Target, a C-type lectin domain protein from Ancylostoma: MLPRSLLALCLLSFVVSRPGNYGLRPKYVPCPNGWMRFRDSCYYFERKKMTFDKAEVRCLERDSMLFMADSVEEWNEIMKHTPMNFFTWAGLKQREGEREPRWTSPGGIKATQIDWMSTGLSGWNENAKCVARYNSDATKPYSSFYFCGMDFFSVCERNATLIHDLWDEGDRGF

Starting design, a minibinder of 63 residues: MKSDHEKLHEALKEIEKSKNPRKVIRKHKKVLKEAYEDKNWRKHIKKMLDKKVYKILKEVLEE

Modelled complex:
Amino acid sequence: MLPRSLLALCLLSFVVSRPGNYGLRPKYVPCPNGWMRFRDSCYYFERKKMTFDKAEVRCLERDSMLFMADSVEEWNEIMKHTPMNFFTWAGLKQREGEREPRWTSPGGIKATQIDWMSTGLSGWNENAKCVARYNSDATKPYSSFYFCGMDFFSVCERNATLIHDLWDEGDRGF
Amino acid sequence: MKSDHEKLHEALKEIEKSKNPRKVIRKHKKVLKEAYEDKNWRKHIKKMLDKKVYKILKEVLEE
Repeated sequence: MLPRSLLALCLLSFVVSRPGNYGLRPKYVPCPNGWMRFRDSCYYFERKKMTFDKAEVRCLERDSMLFMADSVEEWNEIMKHTPMNFFTWAGLKQREGEREPRWTSPGGIKATQIDWMSTGLSGWNENAKCVARYNSDATKPYSSFYFCGMDFFSVCERNATLIHDLWDEGDRGF
Repeated sequence: MKSDHEKLHEALKEIEKSKNPRKVIRKHKKVLKEAYEDKNWRKHIKKMLDKKVYKILKEVLEE
């Protein structure tokens, strides 16, 4: 009888499952206290408004990056939990001389896939390069470009740690 | 229905394109004044307008 564990438990155990998997479910270390879990990432909803650059630094200090959506589903899920009736920075901004914004982390969905302001005024001005989303239950939420020096909330994201990845020290202690 | 933030965005774009910014600022006075009185949004307005136009905006809104 062969063991078929893709993950071994050292001293930490948890079960993370996604419906529809055809085999073994991946197992993750729980997200740190105060972080929200969604799929293979942990998210921290910063409680203090700050500039875009300061929010980036704060995320780095938490071993994380500003939120980057890899899917529309992730964008919708995470952003719906941001403070109601407030703006929240996404990890998305225009670089010097470029109109199309880029995520501050490698990857991410096309910027055209997020919920830009409905009046067709999702454009940019050379002095408003950073992207924030307004969360509202009274109107449809929307995103637009804002001066990066505005004080808004933010979301940090880091990968959840697979228990398998905790095996770097070896597989046995003979 | 447009939000106050959408109205502000449209007002700022119209001011930027206008040859008569004072008239446009008066046209949108309500939303501009509300945003101008917010310390955070005032930073945005200041950056979105060129310096001469921002001075005119201050004059109109502080009358």

The target site combines aromatic residues on strands (F87, Y134, Y142, Y146) with loops bearing M117, N125, N127 and the stretch from F147 to F152. The binder meets it mainly through helices 1 and 3. All structures and outcomes here are computed predictions, with no experimental measurements behind them. Each step mutates the baseline, the best design so far, and is compared with it.

## Step 1: N40Y and K47T

On binder helix 3, N40 rests against target M150 and D151 and hydrogen-bonds to the D151 backbone. K47 contacts target F147 and bonds through its own backbone to N127. How do N40Y and K47T together affect predicted binding strength?

Result: Predicted binding strength falls sharply. The variant cannot be placed reliably on the target. Losing the N40 hydrogen bond may contribute, but the two effects cannot be separated.

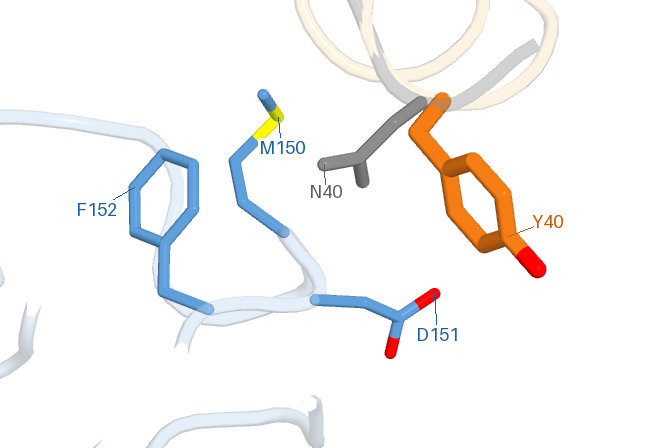
N40Y laid onto the baseline pose, with the old side chain gray, the new one orange and target M150, D151 and F152 blue. Only one of the repeated predictions is pictured each time, with dashes for its possible hydrogen bonds; the text goes by what most predictions agree on, which may be fewer bonds.

## Step 2: N40V and W41M

Beside N40 and its bond to target D151, binder W41 nestles among target F87, Y146, M150 and F152. True or false: the N40V, W41M variant is predicted to bind less tightly than the baseline.

Result: True, it is predicted to bind far less tightly, and no dependable pose emerges. Valine's side chain cannot hydrogen-bond, and methionine lacks tryptophan's broad ring, so either mutation could be responsible.

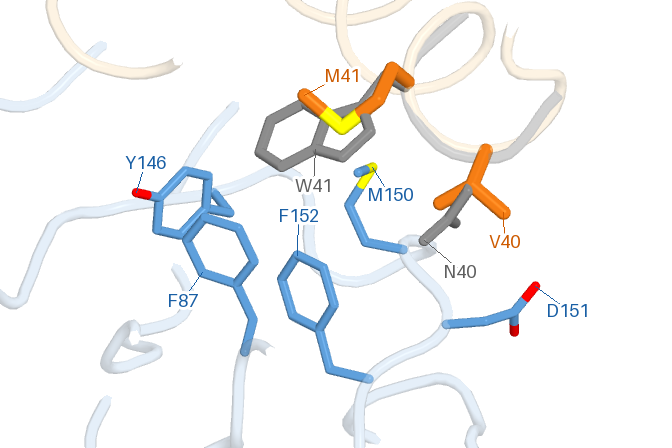
W41M and N40V laid onto the baseline pose, near target F87, Y146, M150, D151 and F152.

## Step 3: K47L

Binder K47 lies against target F147, with its backbone bonded to N127. Is the design expected to bind worse after K47L?

Result: Yes, it is expected to bind worse. Its placement is uncertain, so contacts offer no explanation. Hydrophobicity alone is apparently not enough here.

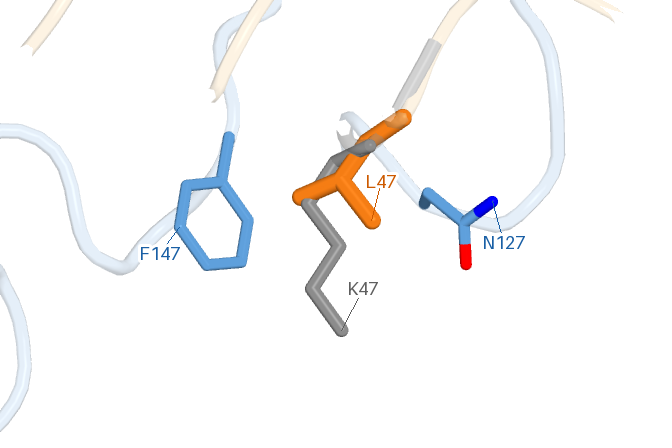
K47L beside target N127 and F147.

## Step 4: H9A and K47V

H9, on binder helix 1, touches target M117, while K47 meets target F147 and N127. Identify the effect of H9A with K47V on predicted binding strength.

Result: Predicted binding strength increases, and both mutations enter the baseline. A9 still touches M117. V47 keeps the backbone bond and the F147 contact and also packs against N127, although binder E6 loses a hydrogen bond to target S118. Compact side chains may fit these loops better, but neither mutation can be credited alone.

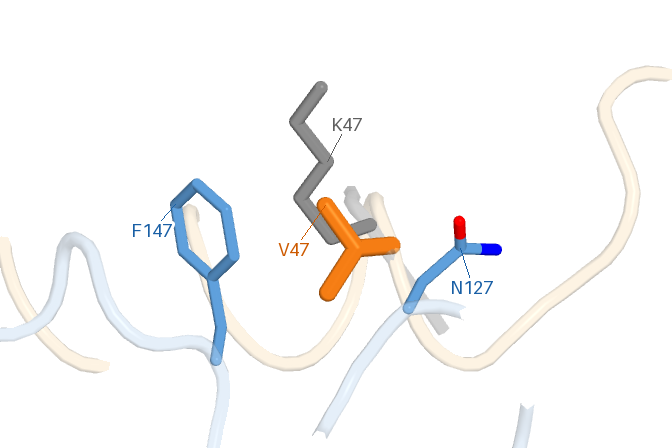
K47V beside target N127 and F147.

## Step 5: N40E

Binder N40 contacts target M150 and D151 and bonds to the latter's backbone. True or false: N40E loosens predicted binding relative to the baseline.

Result: True, predicted binding is much looser, with no reliable pose. Glutamate is longer, cannot donate a hydrogen bond and would bring negative charge close to D151, all plausible reasons for the loss.

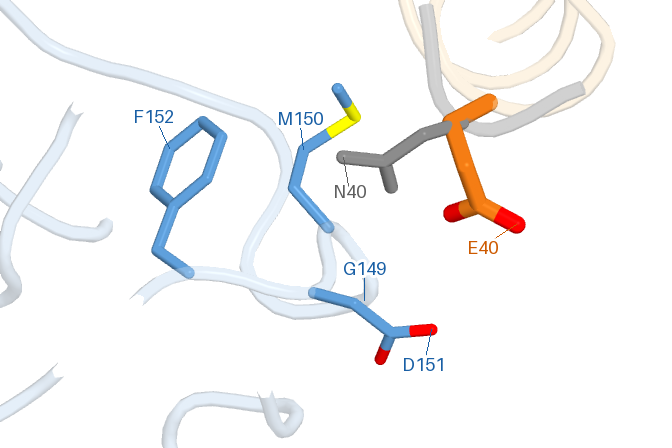
N40E near target G149, M150, D151 and F152.

## Step 6: K13F and H44V

K13, on binder helix 1, only grazes target T119, S122 and G123. H44, on helix 3, sits against target Y146 and M150 and hydrogen-bonds to the F147 backbone. Do K13F and H44V make a worse predicted binder?

Result: Yes, predicted binding is far worse, and the complex is poorly defined. H44 has more to lose, which makes H44V the likelier cause, though this pair cannot establish that.

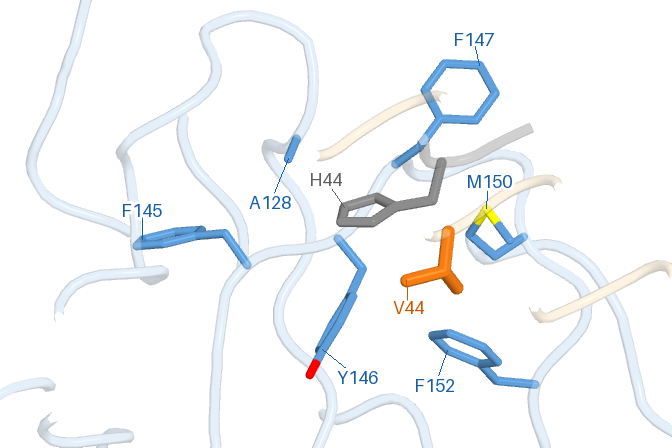
H44V among target residues including Y146, F147 and M150.

## Step 7: Y54L

Y54 lies on binder helix 4 and makes no lasting contact with the target. What does Y54L do to computed binding strength?

Result: Computed binding strength increases, and Y54L joins the baseline. L54 makes no consistent target contact either, so the interface does not explain the gain. An effect on the binder's own helix packing is possible.

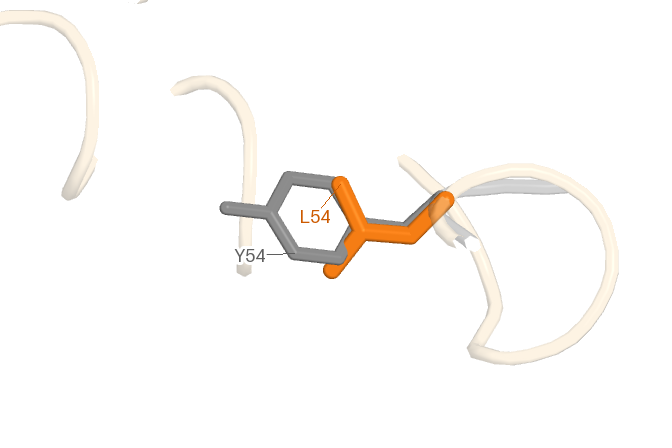
Y54L, with no target residue close enough to be drawn.

## Step 8: M1T and M48N

At the binder's N-terminus, M1 brushes target A138 and T139. M48, on helix 3, leans on target N125. True or false: the M1T, M48N variant is predicted to bind less tightly than the baseline.

Result: True, it is predicted to bind less tightly. T1 just reaches T139, and N48 hydrogen-bonds to N125. That bond may not repay the lost methionine packing, since water competes for polar groups, but M1T could also contribute.

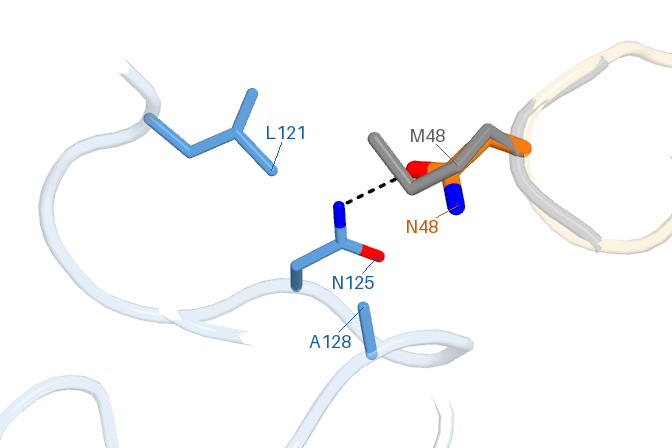
M48N near target L121, N125 and A128.

## Step 9: K43W

K43, on binder helix 3, lies along target F147, hydrogen-bonds to the G149 backbone and forms a salt bridge with D151. Is modelled binding worse after K43W?

Result: Yes, modelled binding is much worse, and no trustworthy placement is found. Tryptophan cannot form the salt bridge, and its rigid ring is probably a poor substitute for a flexible chain with a charged tip.

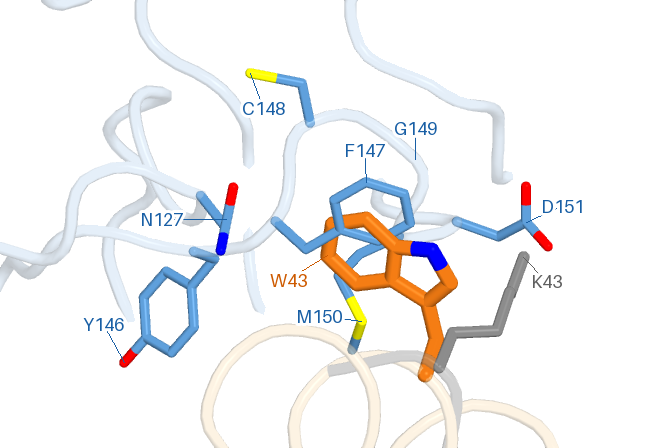
K43W laid onto the baseline pose, near target F147, G149, M150 and D151.

## Step 10: H5W

H5, on binder helix 1, packs against the rings of target F87 and Y134. Identify the impact of H5W on predicted binding strength.

Result: Predicted binding strength drops steeply. W5 touches the same residues, so the contacts leave the loss unexplained. The larger ring may fit this aromatic patch less comfortably.

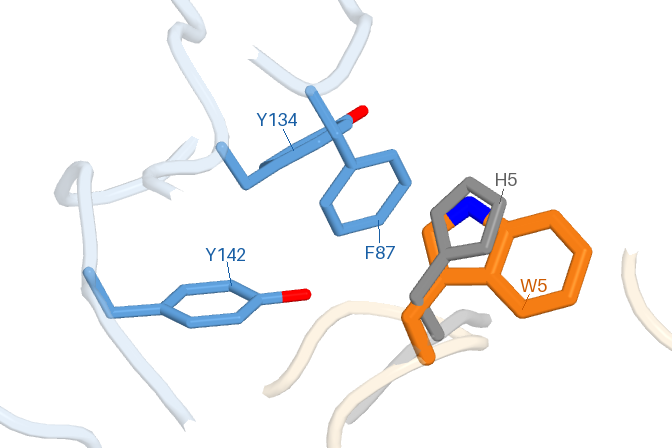
H5W beside target F87, Y134 and Y142.

## Step 11: E6K

E6, also on binder helix 1, contacts target M117 and Y142. True or false: the E6K variant is expected to bind less tightly than the baseline.

Result: True, it is expected to bind far less tightly. K6 keeps the same neighbours, but hydrogen bonds disappear between binder S3 and target Y142, and between the binder's V47 backbone and target N127. Reversing the charge may shift how both helices sit.

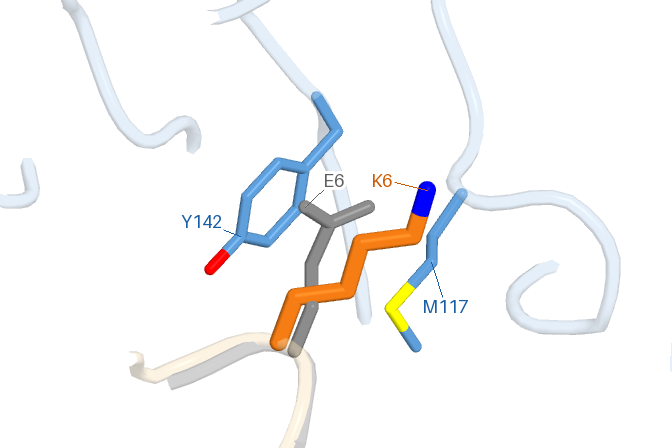
E6K beside target M117 and Y142.

## Step 12: V47E

Binder V47 packs against target N127 and F147 and bonds to N127 through its backbone. Does V47E give a worse predicted binder than the baseline?

Result: Yes, it is predicted to bind worse. E47 retains the backbone bond and the F147 contact but stops packing against N127. This suggests that valine's compact, uncharged side chain suits the spot better.

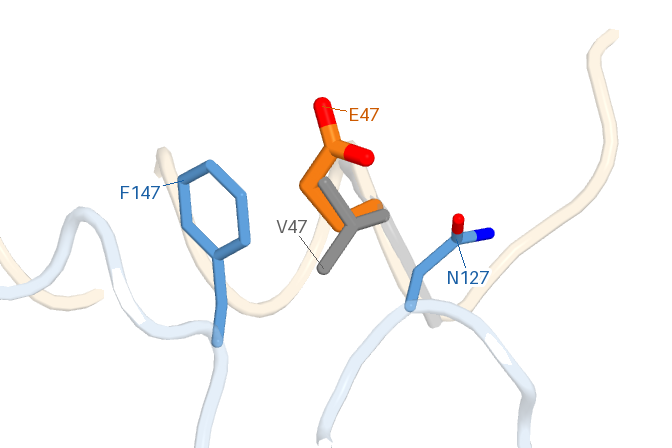
V47E beside target N127 and F147.

## Step 13: H44V

Binder H44 contacts target Y146 and M150 and bonds to the F147 backbone. How does H44V on its own affect computed binding strength?

Result: Computed binding strength decreases greatly, and the pose becomes uncertain. H44V is thus enough for a large loss without K13F, probably because valine offers neither a flat ring nor a side-chain hydrogen bond.

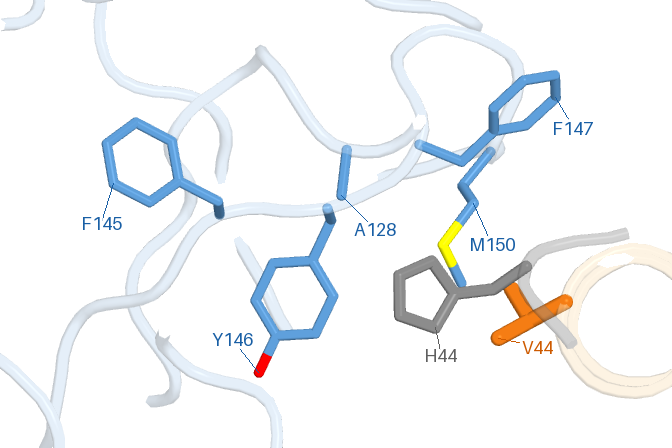
H44V near target A128, F145, Y146, F147 and M150.

## Step 14: K13D

In the current baseline, binder K13 hydrogen-bonds to target S122. True or false: the K13D variant is predicted to bind less tightly.

Result: False; it is predicted to bind more tightly and becomes the baseline. D13 trades the S122 bond for packing against target L121, and binder E10 gains contact with target T119. The shorter, acidic side chain may let helix 1 settle better against this loop.

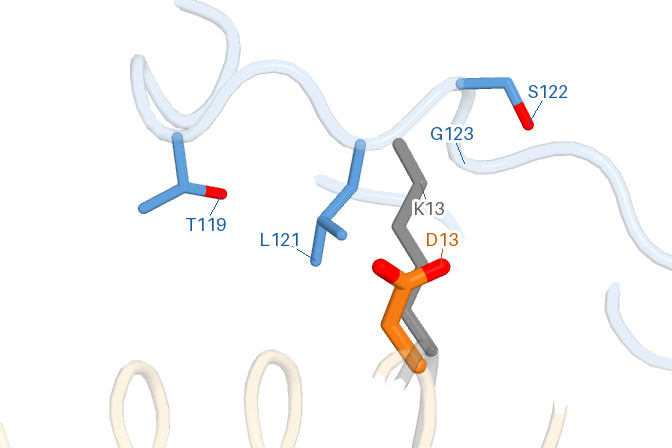
K13D near target T119, L121, S122 and G123.

## Step 15: K43H

Binder K43 now touches target F147 and M150, while keeping its G149 backbone bond and D151 salt bridge. Is the design expected to bind worse after K43H?

Result: Yes, it is expected to bind far worse, with no convincing pose. Histidine is shorter and mostly uncharged at neutral pH. As with K43W, the likely cost is losing a positive charge that reaches D151.

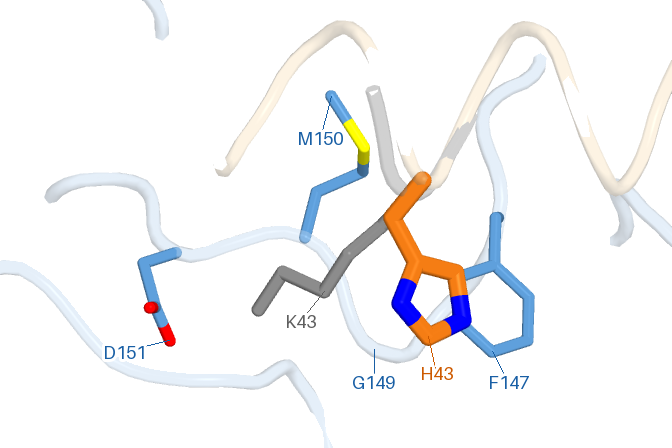
K43H beside target F147, G149, M150 and D151.

## Step 16: H44I

Binder H44 still rests against target Y146 and M150, bonded to the F147 backbone. Identify the effect of H44I on predicted binding strength.

Result: Predicted binding strength falls sharply, and the binder cannot be positioned with confidence. Isoleucine is larger than valine but likewise lacks a ring and a polar group, suggesting that hydrophobic bulk cannot stand in for them.

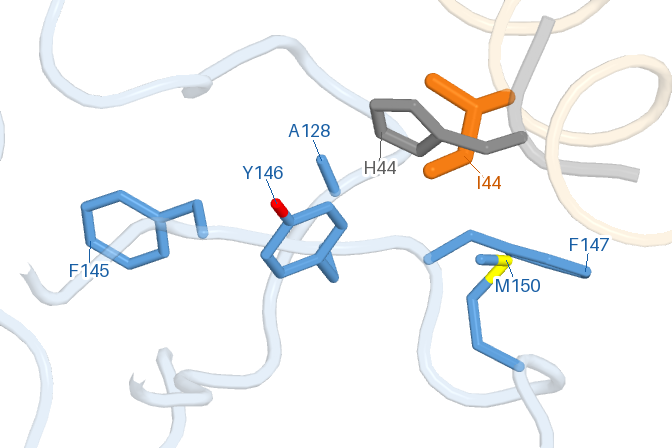
H44I near target A128, F145, Y146, F147 and M150.

## What the predictions favor

The best design overall carries H9A, K13D, K47V and Y54L: MKSDHEKLAEALDEIEKSKNPRKVIRKHKKVLKEAYEDKNWRKHIKVMLDKKVLKILKEVLEE

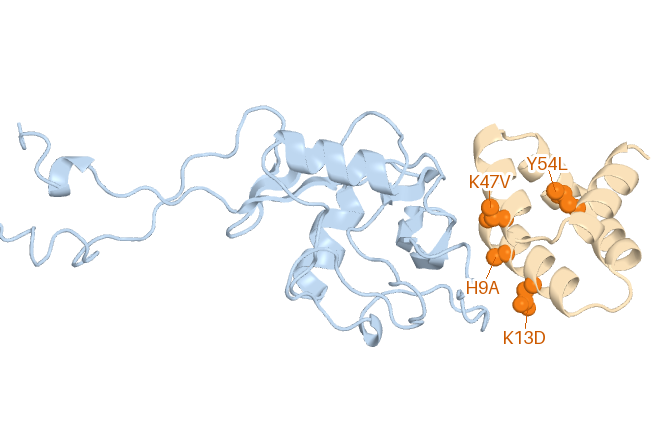
The final complex, with the target pale blue, the binder pale orange and side chains that differ from the start as orange spheres.

This design is predicted to bind far better than the start, and its interface is modelled with confidence.

On binder helix 3, the predictions favor polar side chains matched to the target loop from F147 to D151: asparagine at 40, lysine at 43 and histidine at 44. Each hydrogen-bonds to that loop's backbone, and K43 also pairs with the charge of D151. Binder W41 covers the hydrophobic patch of target F87, Y146, M150 and F152, and binder M48 rests on target N125, though both were changed only alongside another mutation. At binder position 47, compact valine is favored over glutamate, while leucine fares worse than lysine.

On binder helix 1, the predictions favor histidine at 5 beside target F87, glutamate at 6 beside target M117 and Y142, and aspartate at 13 beside target L121, with alanine accommodated at 9. Away from the interface, leucine is preferred to tyrosine at binder position 54.

They disfavor acidic side chains at binder positions 40 and 47, rings in place of K43, branched aliphatic residues in place of H44, tryptophan at 5 and a positive charge at 6.